Designing a minibinder against CcmA

Our target is the heme ABC exporter ATP-binding protein CcmA from Brucella gallinifaecis.

Target sequence: MRLSAENLAGERGGEAIFAKLSFALSSGEALIVTGPNGSGKSTLLRIICGLLAPEEGQIALVEDATTLPVRTACHYLGHQNAMKPALSVRENLLFWQKFNGAAAHDIGEALEAVDLPGVEHLPFGYLSTGQKRRVAIARLLTSYRPLWIVDEPTAGLDRASEARFAELMREHMRDGGMVIAATHIPLGLENVHTLDMAQYSPEDV

Starting minibinder: MSEEERERRREERKAEIRARRHPLAMKANKARWIKGRLEVLAESLSGEEREEVEELIEEVAEFIARLEAIRKRLKEELDAEQ

Predicted complex (target, then binder):
Amino acid sequence: MRLSAENLAGERGGEAIFAKLSFALSSGEALIVTGPNGSGKSTLLRIICGLLAPEEGQIALVEDATTLPVRTACHYLGHQNAMKPALSVRENLLFWQKFNGAAAHDIGEALEAVDLPGVEHLPFGYLSTGQKRRVAIARLLTSYRPLWIVDEPTAGLDRASEARFAELMREHMRDGGMVIAATHIPLGLENVHTLDMAQYSPEDV
Amino acid sequence: MSEEERERRREERKAEIRARRHPLAMKANKARWIKGRLEVLAESLSGEEREEVEELIEEVAEFIARLEAIRKRLKEELDAEQ
């Protein structure tokens, strides 16, 4: 499986924030997106996962000469956890599991994988910032998607939780998955490509 | 054997069971993805090729059912350690 991006341009509020951005990513590889805040990292990730149209260029995900919609082949974990505060942790995770077309999976097992047993019945809004983020990470485990697109995924996590998520990413990549991560924290991944957003400023092209 | 020692051994056994369950869950999830991809492929085929892909779909479904049976037995072991 191969993800290719060619000549991407993105804007925010009518202002160009990056241009002429290209990369390629294959099964078992990771792309680490770096750059200063406001350089367009989150905008790029939204463009890749199909939540936002690029101003220019195109993205293609190909498996055995067949093109796939990236939106149907990825999990997106943005800055927001995408959970309803009034619903329980279980209700939130079951919704996402069903939305992604997954078969029944033990929600408790996904929470155990992020070291968060016993919170299943609590309203999501009752959780600490770090606990909320671990629930959002557990969502990635409730169904399979070959591409993980994660934006500052370990923000608000302690060191042990960061290490656990890094291990989950390595497992995903060993299984032929792909990871795109916007982060400044070293994740200890292998087969890594780096994309520095500063190199794609519209003024520099 | 102290109560603290018994509790530590129980937690170790639970951790061991979880470590065995996790990879099976991940493989089952991936197999469901593959099955979905085969279902899409079958929709674009006809005749003998479609029939061959539909047989593969059934084989993948059986593989998933076997993984889920193993995970269910491990879940029962885990619950017994409460």

Every structure and outcome here is computed, and none has been confirmed by experiment.

We begin with S44K, and predicted binding is essentially unchanged. Neither serine nor lysine at this spot on the binder's first helix keeps hold of the target. The starting design remains the current lead.

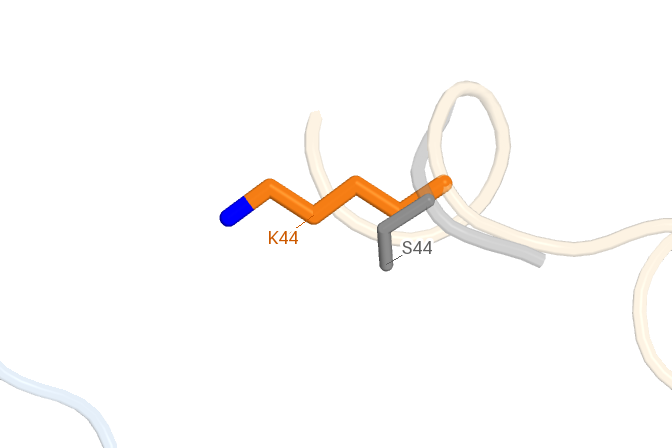
S44K, with the old side chain gray and the new one orange; target residues, blue in other close-ups, are too distant to appear. Throughout, dashed lines are the polar contacts of just the one model drawn; some don't hold up in repeat predictions, and the text doesn't count them.

The next candidate, R18M with K30R and K75H, comes out behind in the prediction. Met18 and Arg30 still touch the target, but their positions lose salt bridges to its Glu112 and Asp175, respectively. His75, on the binder's second helix, only grazes target Asp106. We cannot separate the three effects.

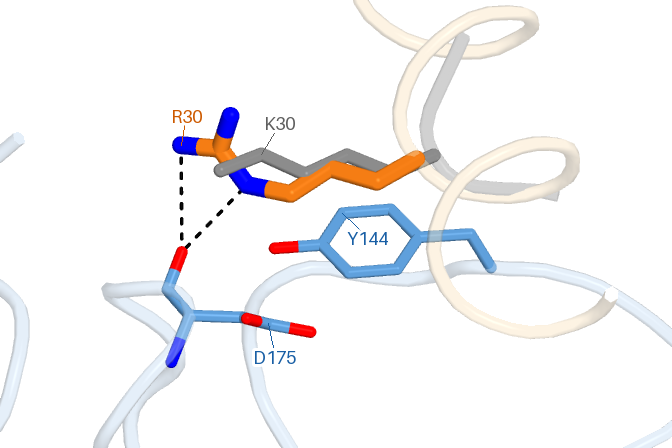
K30R beside target Tyr144 and Asp175.

With A25H, K30F and R71N, computed binding goes down sharply. The binder's His25 gains a hydrogen bond to the backbone of target Leu141. Its Phe30 stays against target Tyr144 but loses the lysine's bonds to Asp175. Salt bridges from binder positions 71 and 21 to target Glu109 and Asp106 also disappear, leaving several possible causes.

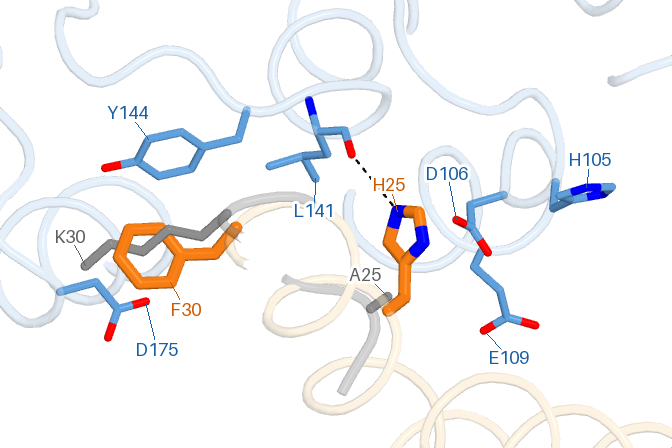
A25H and K30F among target residues including Leu141, Tyr144 and Asp175.

Combining R18A, K30R and R32K is computed to be strongly unfavorable. Again the salt bridges to target Glu112 and Asp175 are lost. The binder's Lys32 hydrogen bonds to the backbone of target Ala103, and other contacts form at neighboring Ala104 and His105, but these apparently do not compensate.

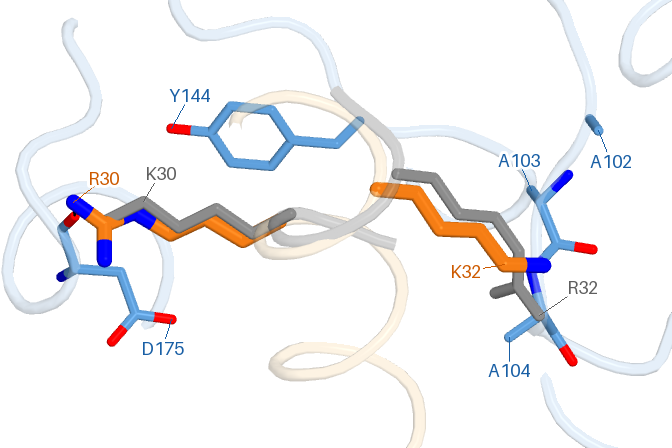
K30R and R32K with target Ala103, Tyr144 and Asp175.

A single replacement, N29D, is predicted to destabilize the complex. The binder's Asn29 hydrogen bonds to the backbone of target Leu141 and rests against Ser143 and Tyr144. Aspartate engages target His105 instead, while contacts elsewhere with target Asp106 and Arg145 drop away. A likely reason is that an amide can donate a hydrogen bond to a backbone carbonyl, which a carboxylate cannot.

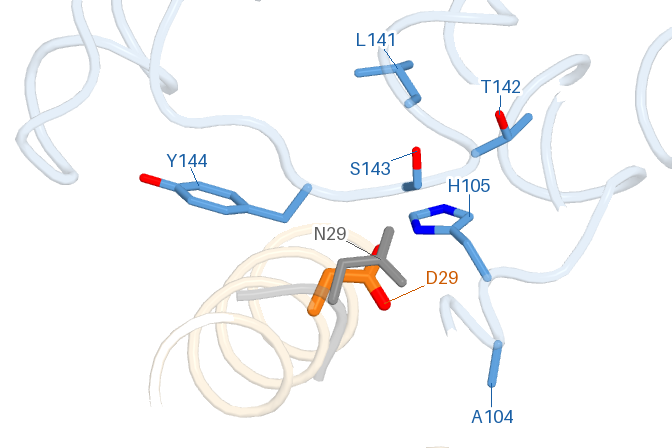
N29D with target His105, Leu141, Ser143 and Tyr144.

For R21Y, K27A and R37L together, predicted binding is far weaker. The original side chains form salt bridges with target Asp106, Asp175 and Glu63, respectively, and all three replacements remove a positive charge. That may explain the drop, but the binder's placement is too uncertain for us to read new contacts.

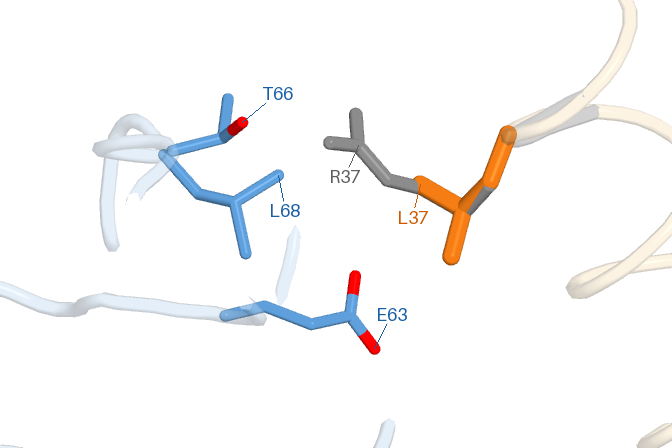
R37L, laid onto the earlier design's pose, near target Glu63, Thr66 and Leu68.

With A25F, computed binding goes up. The small alanine on the binder's first helix only brushes target His105 and Glu109, whereas phenylalanine lies against Glu109, Ala110 and Leu141. The ring probably fills unused space and buries nonpolar surface, outweighing some lost packing between binder Arg18 and target Glu112. This candidate becomes the current lead.

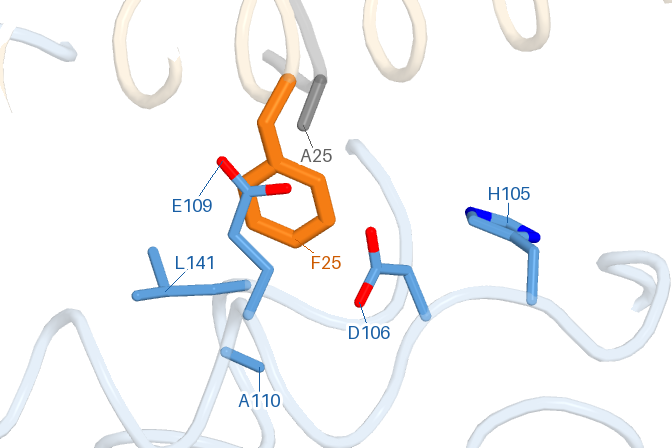
A25F with target Glu109, Ala110 and Leu141.

Adding E12R, R21M and R71L comes out ahead in the prediction. The binder's Arg21 and Arg71 both pair with target Asp106 and Glu109. Afterward, Met21 rests against that glutamate, Leu71 has no lasting contact, and binder Asn29 picks up target Ser143. Binder position 12 stays out of contact. Perhaps these salt bridges barely repay the cost of crowding two arginines and displacing their water, but no replacement is isolated. All three join A25F in the current lead.

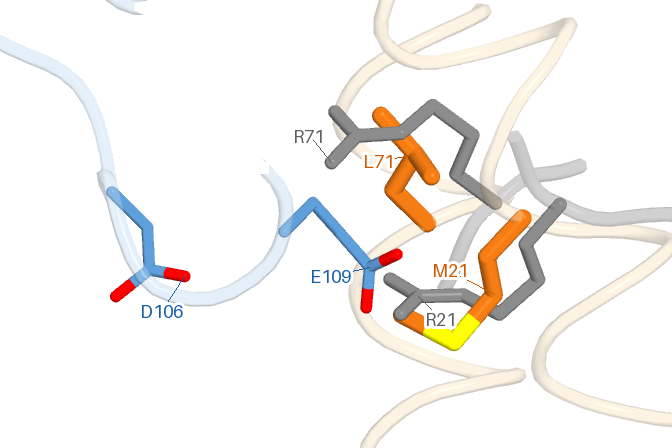
R21M and R71L with target Asp106 and Glu109.

The candidate carrying E76A, L78K and Q82N comes out level in the prediction. These positions near the binder's C-terminus have no stable target contacts beforehand. Only Lys78 gains any, forming salt bridges with target Glu109 and Glu112, to no apparent benefit. We keep the current lead.

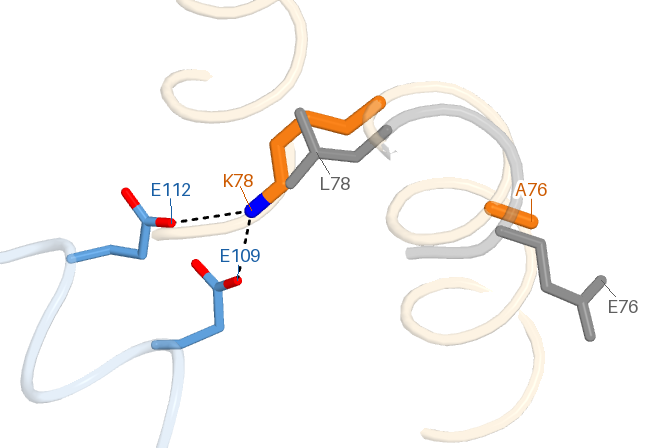
L78K and E76A with target Glu109 and Glu112.

R37H is computed to be unfavorable. Arg37, on the binder's first helix, leans on target Leu68 and pairs with Glu63. Histidine keeps the leucine contact but loses the salt bridge, presumably because it is shorter and mostly uncharged.

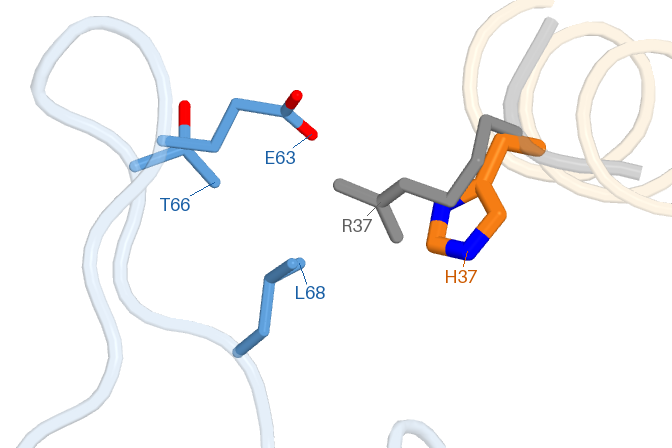
R37H near target Glu63, Thr66 and Leu68.

R18S leaves computed binding about where it is, and is not carried forward. Serine gives up the arginine's packing and salt bridge with target Glu112 and hardly reaches the surface. That pairing looks dispensable, which casts suspicion on K30R in the earlier candidates that changed both binder positions, though they carried other differences too.

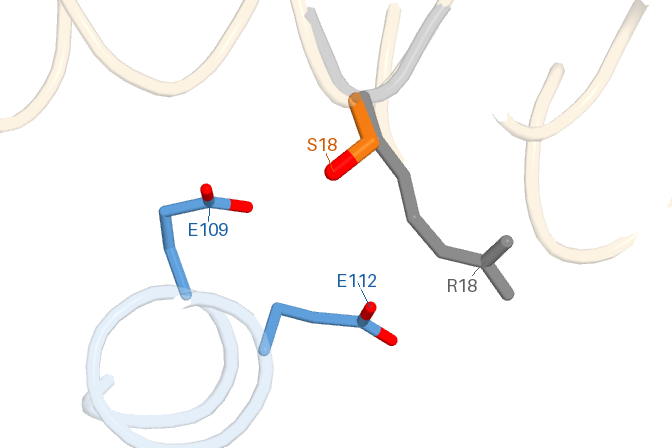
R18S with target Glu109 and Glu112.

With F25M, predicted binding is weaker. Methionine touches target His105 and Glu109 but misses Ala110 and Leu141, which the ring reaches. Nearby, the binder's His22 gains contact with target Glu109 while its Met21 loses it. Being hydrophobic seems insufficient here, and the ring's broad, rigid shape probably matters.

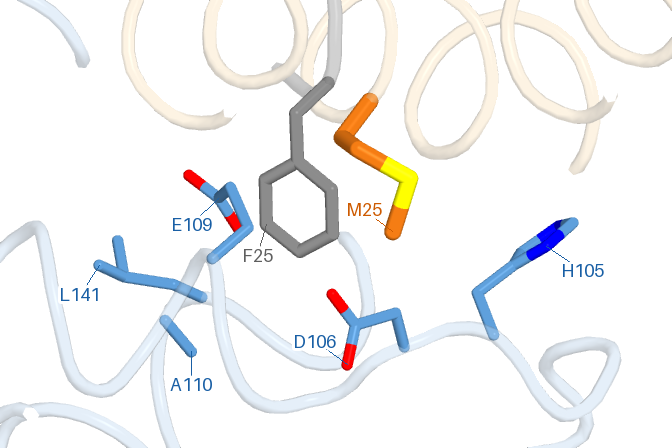
F25M with target His105, Glu109, Ala110 and Leu141.

R37F comes out behind in the prediction. Like histidine, phenylalanine preserves the contact with target Leu68 and forfeits the salt bridge to Glu63. Two separate replacements now suggest that this charge pair contributes something packing alone does not supply.

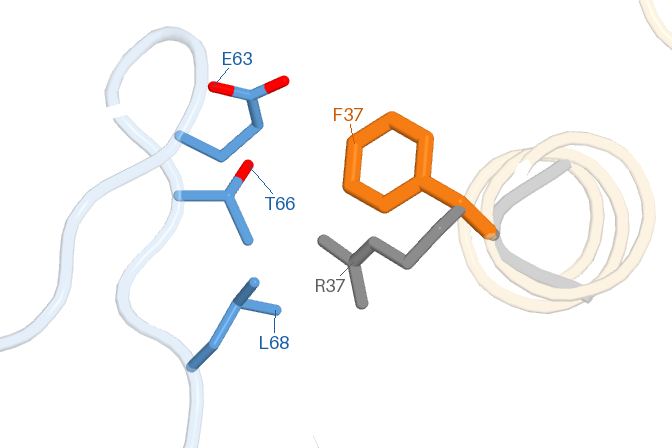
R37F near target Glu63, Thr66 and Leu68.

L78K on its own makes little difference to computed binding. The leucine on the binder's second helix has no lasting target contact, while lysine again pairs with target Glu109 and Glu112. These added salt bridges bring no evident gain, so the current lead stands.

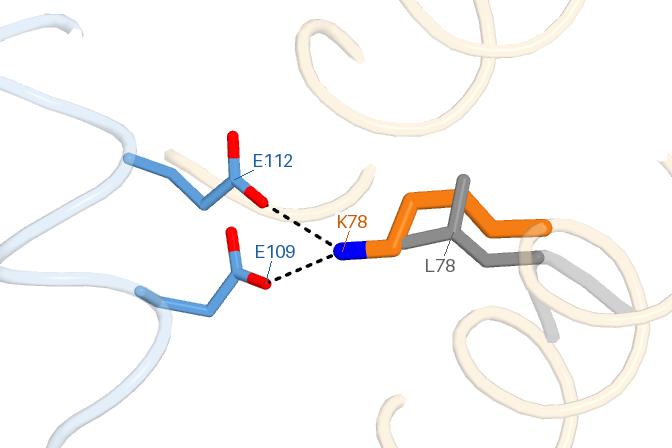
L78K with target Glu109 and Glu112.

W33I is predicted to destabilize the complex severely. The binder's Trp33 spreads across target Ala73, Tyr144, Arg145 and Pro146. With isoleucine, no reliable bound arrangement emerges. The smaller, branched side chain probably cannot cover that patch, suggesting that the tryptophan anchors the helix.

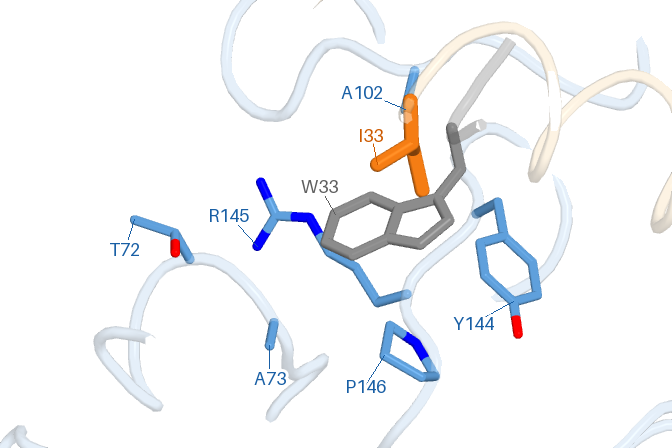
W33I with target Ala73, Tyr144, Arg145 and Pro146.

With H22Y, computed binding goes down. The binder's His22 hydrogen bonds to target Glu171, and tyrosine trades that bond for contact with target Ala113. Binder Phe25 also loses touch with target Leu141, so the larger ring may both cost a polar bond and disturb its neighbor.

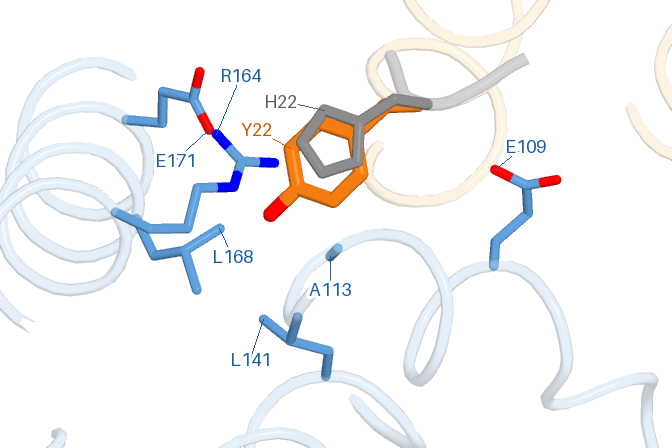
H22Y with target Ala113, Leu141 and Glu171.

The best design overall carries E12R, R21M, A25F and R71L. It comes out ahead of the start in the prediction, with a confidently modelled interface.

Final sequence: MSEEERERRRERRKAEIRARMHPLFMKANKARWIKGRLEVLAESLSGEEREEVEELIEEVAEFIARLEAILKRLKEELDAEQ

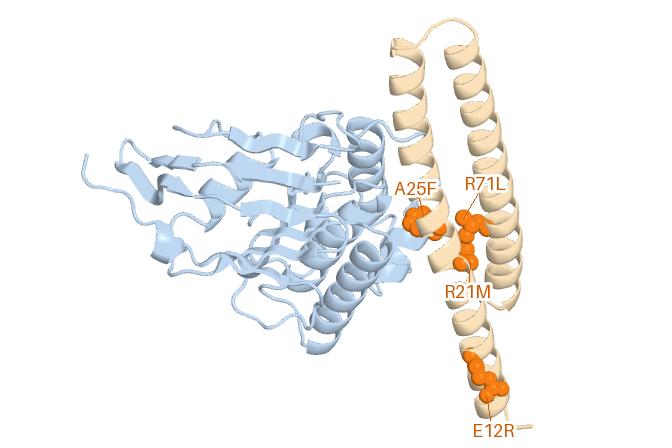
The whole final complex, with the target pale blue, the binder pale orange and the side chains that differ from the start as orange spheres.

So what does this target want? The predictions favor an interface carried by the binder's first helix, with two aromatic anchors: Phe25 against target Ala110 and Leu141, and Trp33 across target Ala73 and the loop from Tyr144 to Pro146. Around them, they favor specific polar partners on the binder: His22 for target Glu171, the amide of Asn29 for the target's Leu141 backbone, Arg37 for target Glu63, and probably Lys30 for target Asp175, though that lysine is never replaced alone.

By the same predictions, we should avoid trading either anchor for an aliphatic side chain, placing an acid at binder position 29 or a bulkier ring at 22, and removing the charge at 37. Salt bridges to target Asp106, Glu109 and Glu112 seem to earn little, and nonpolar side chains at binder positions 21 and 71 are at least tolerated.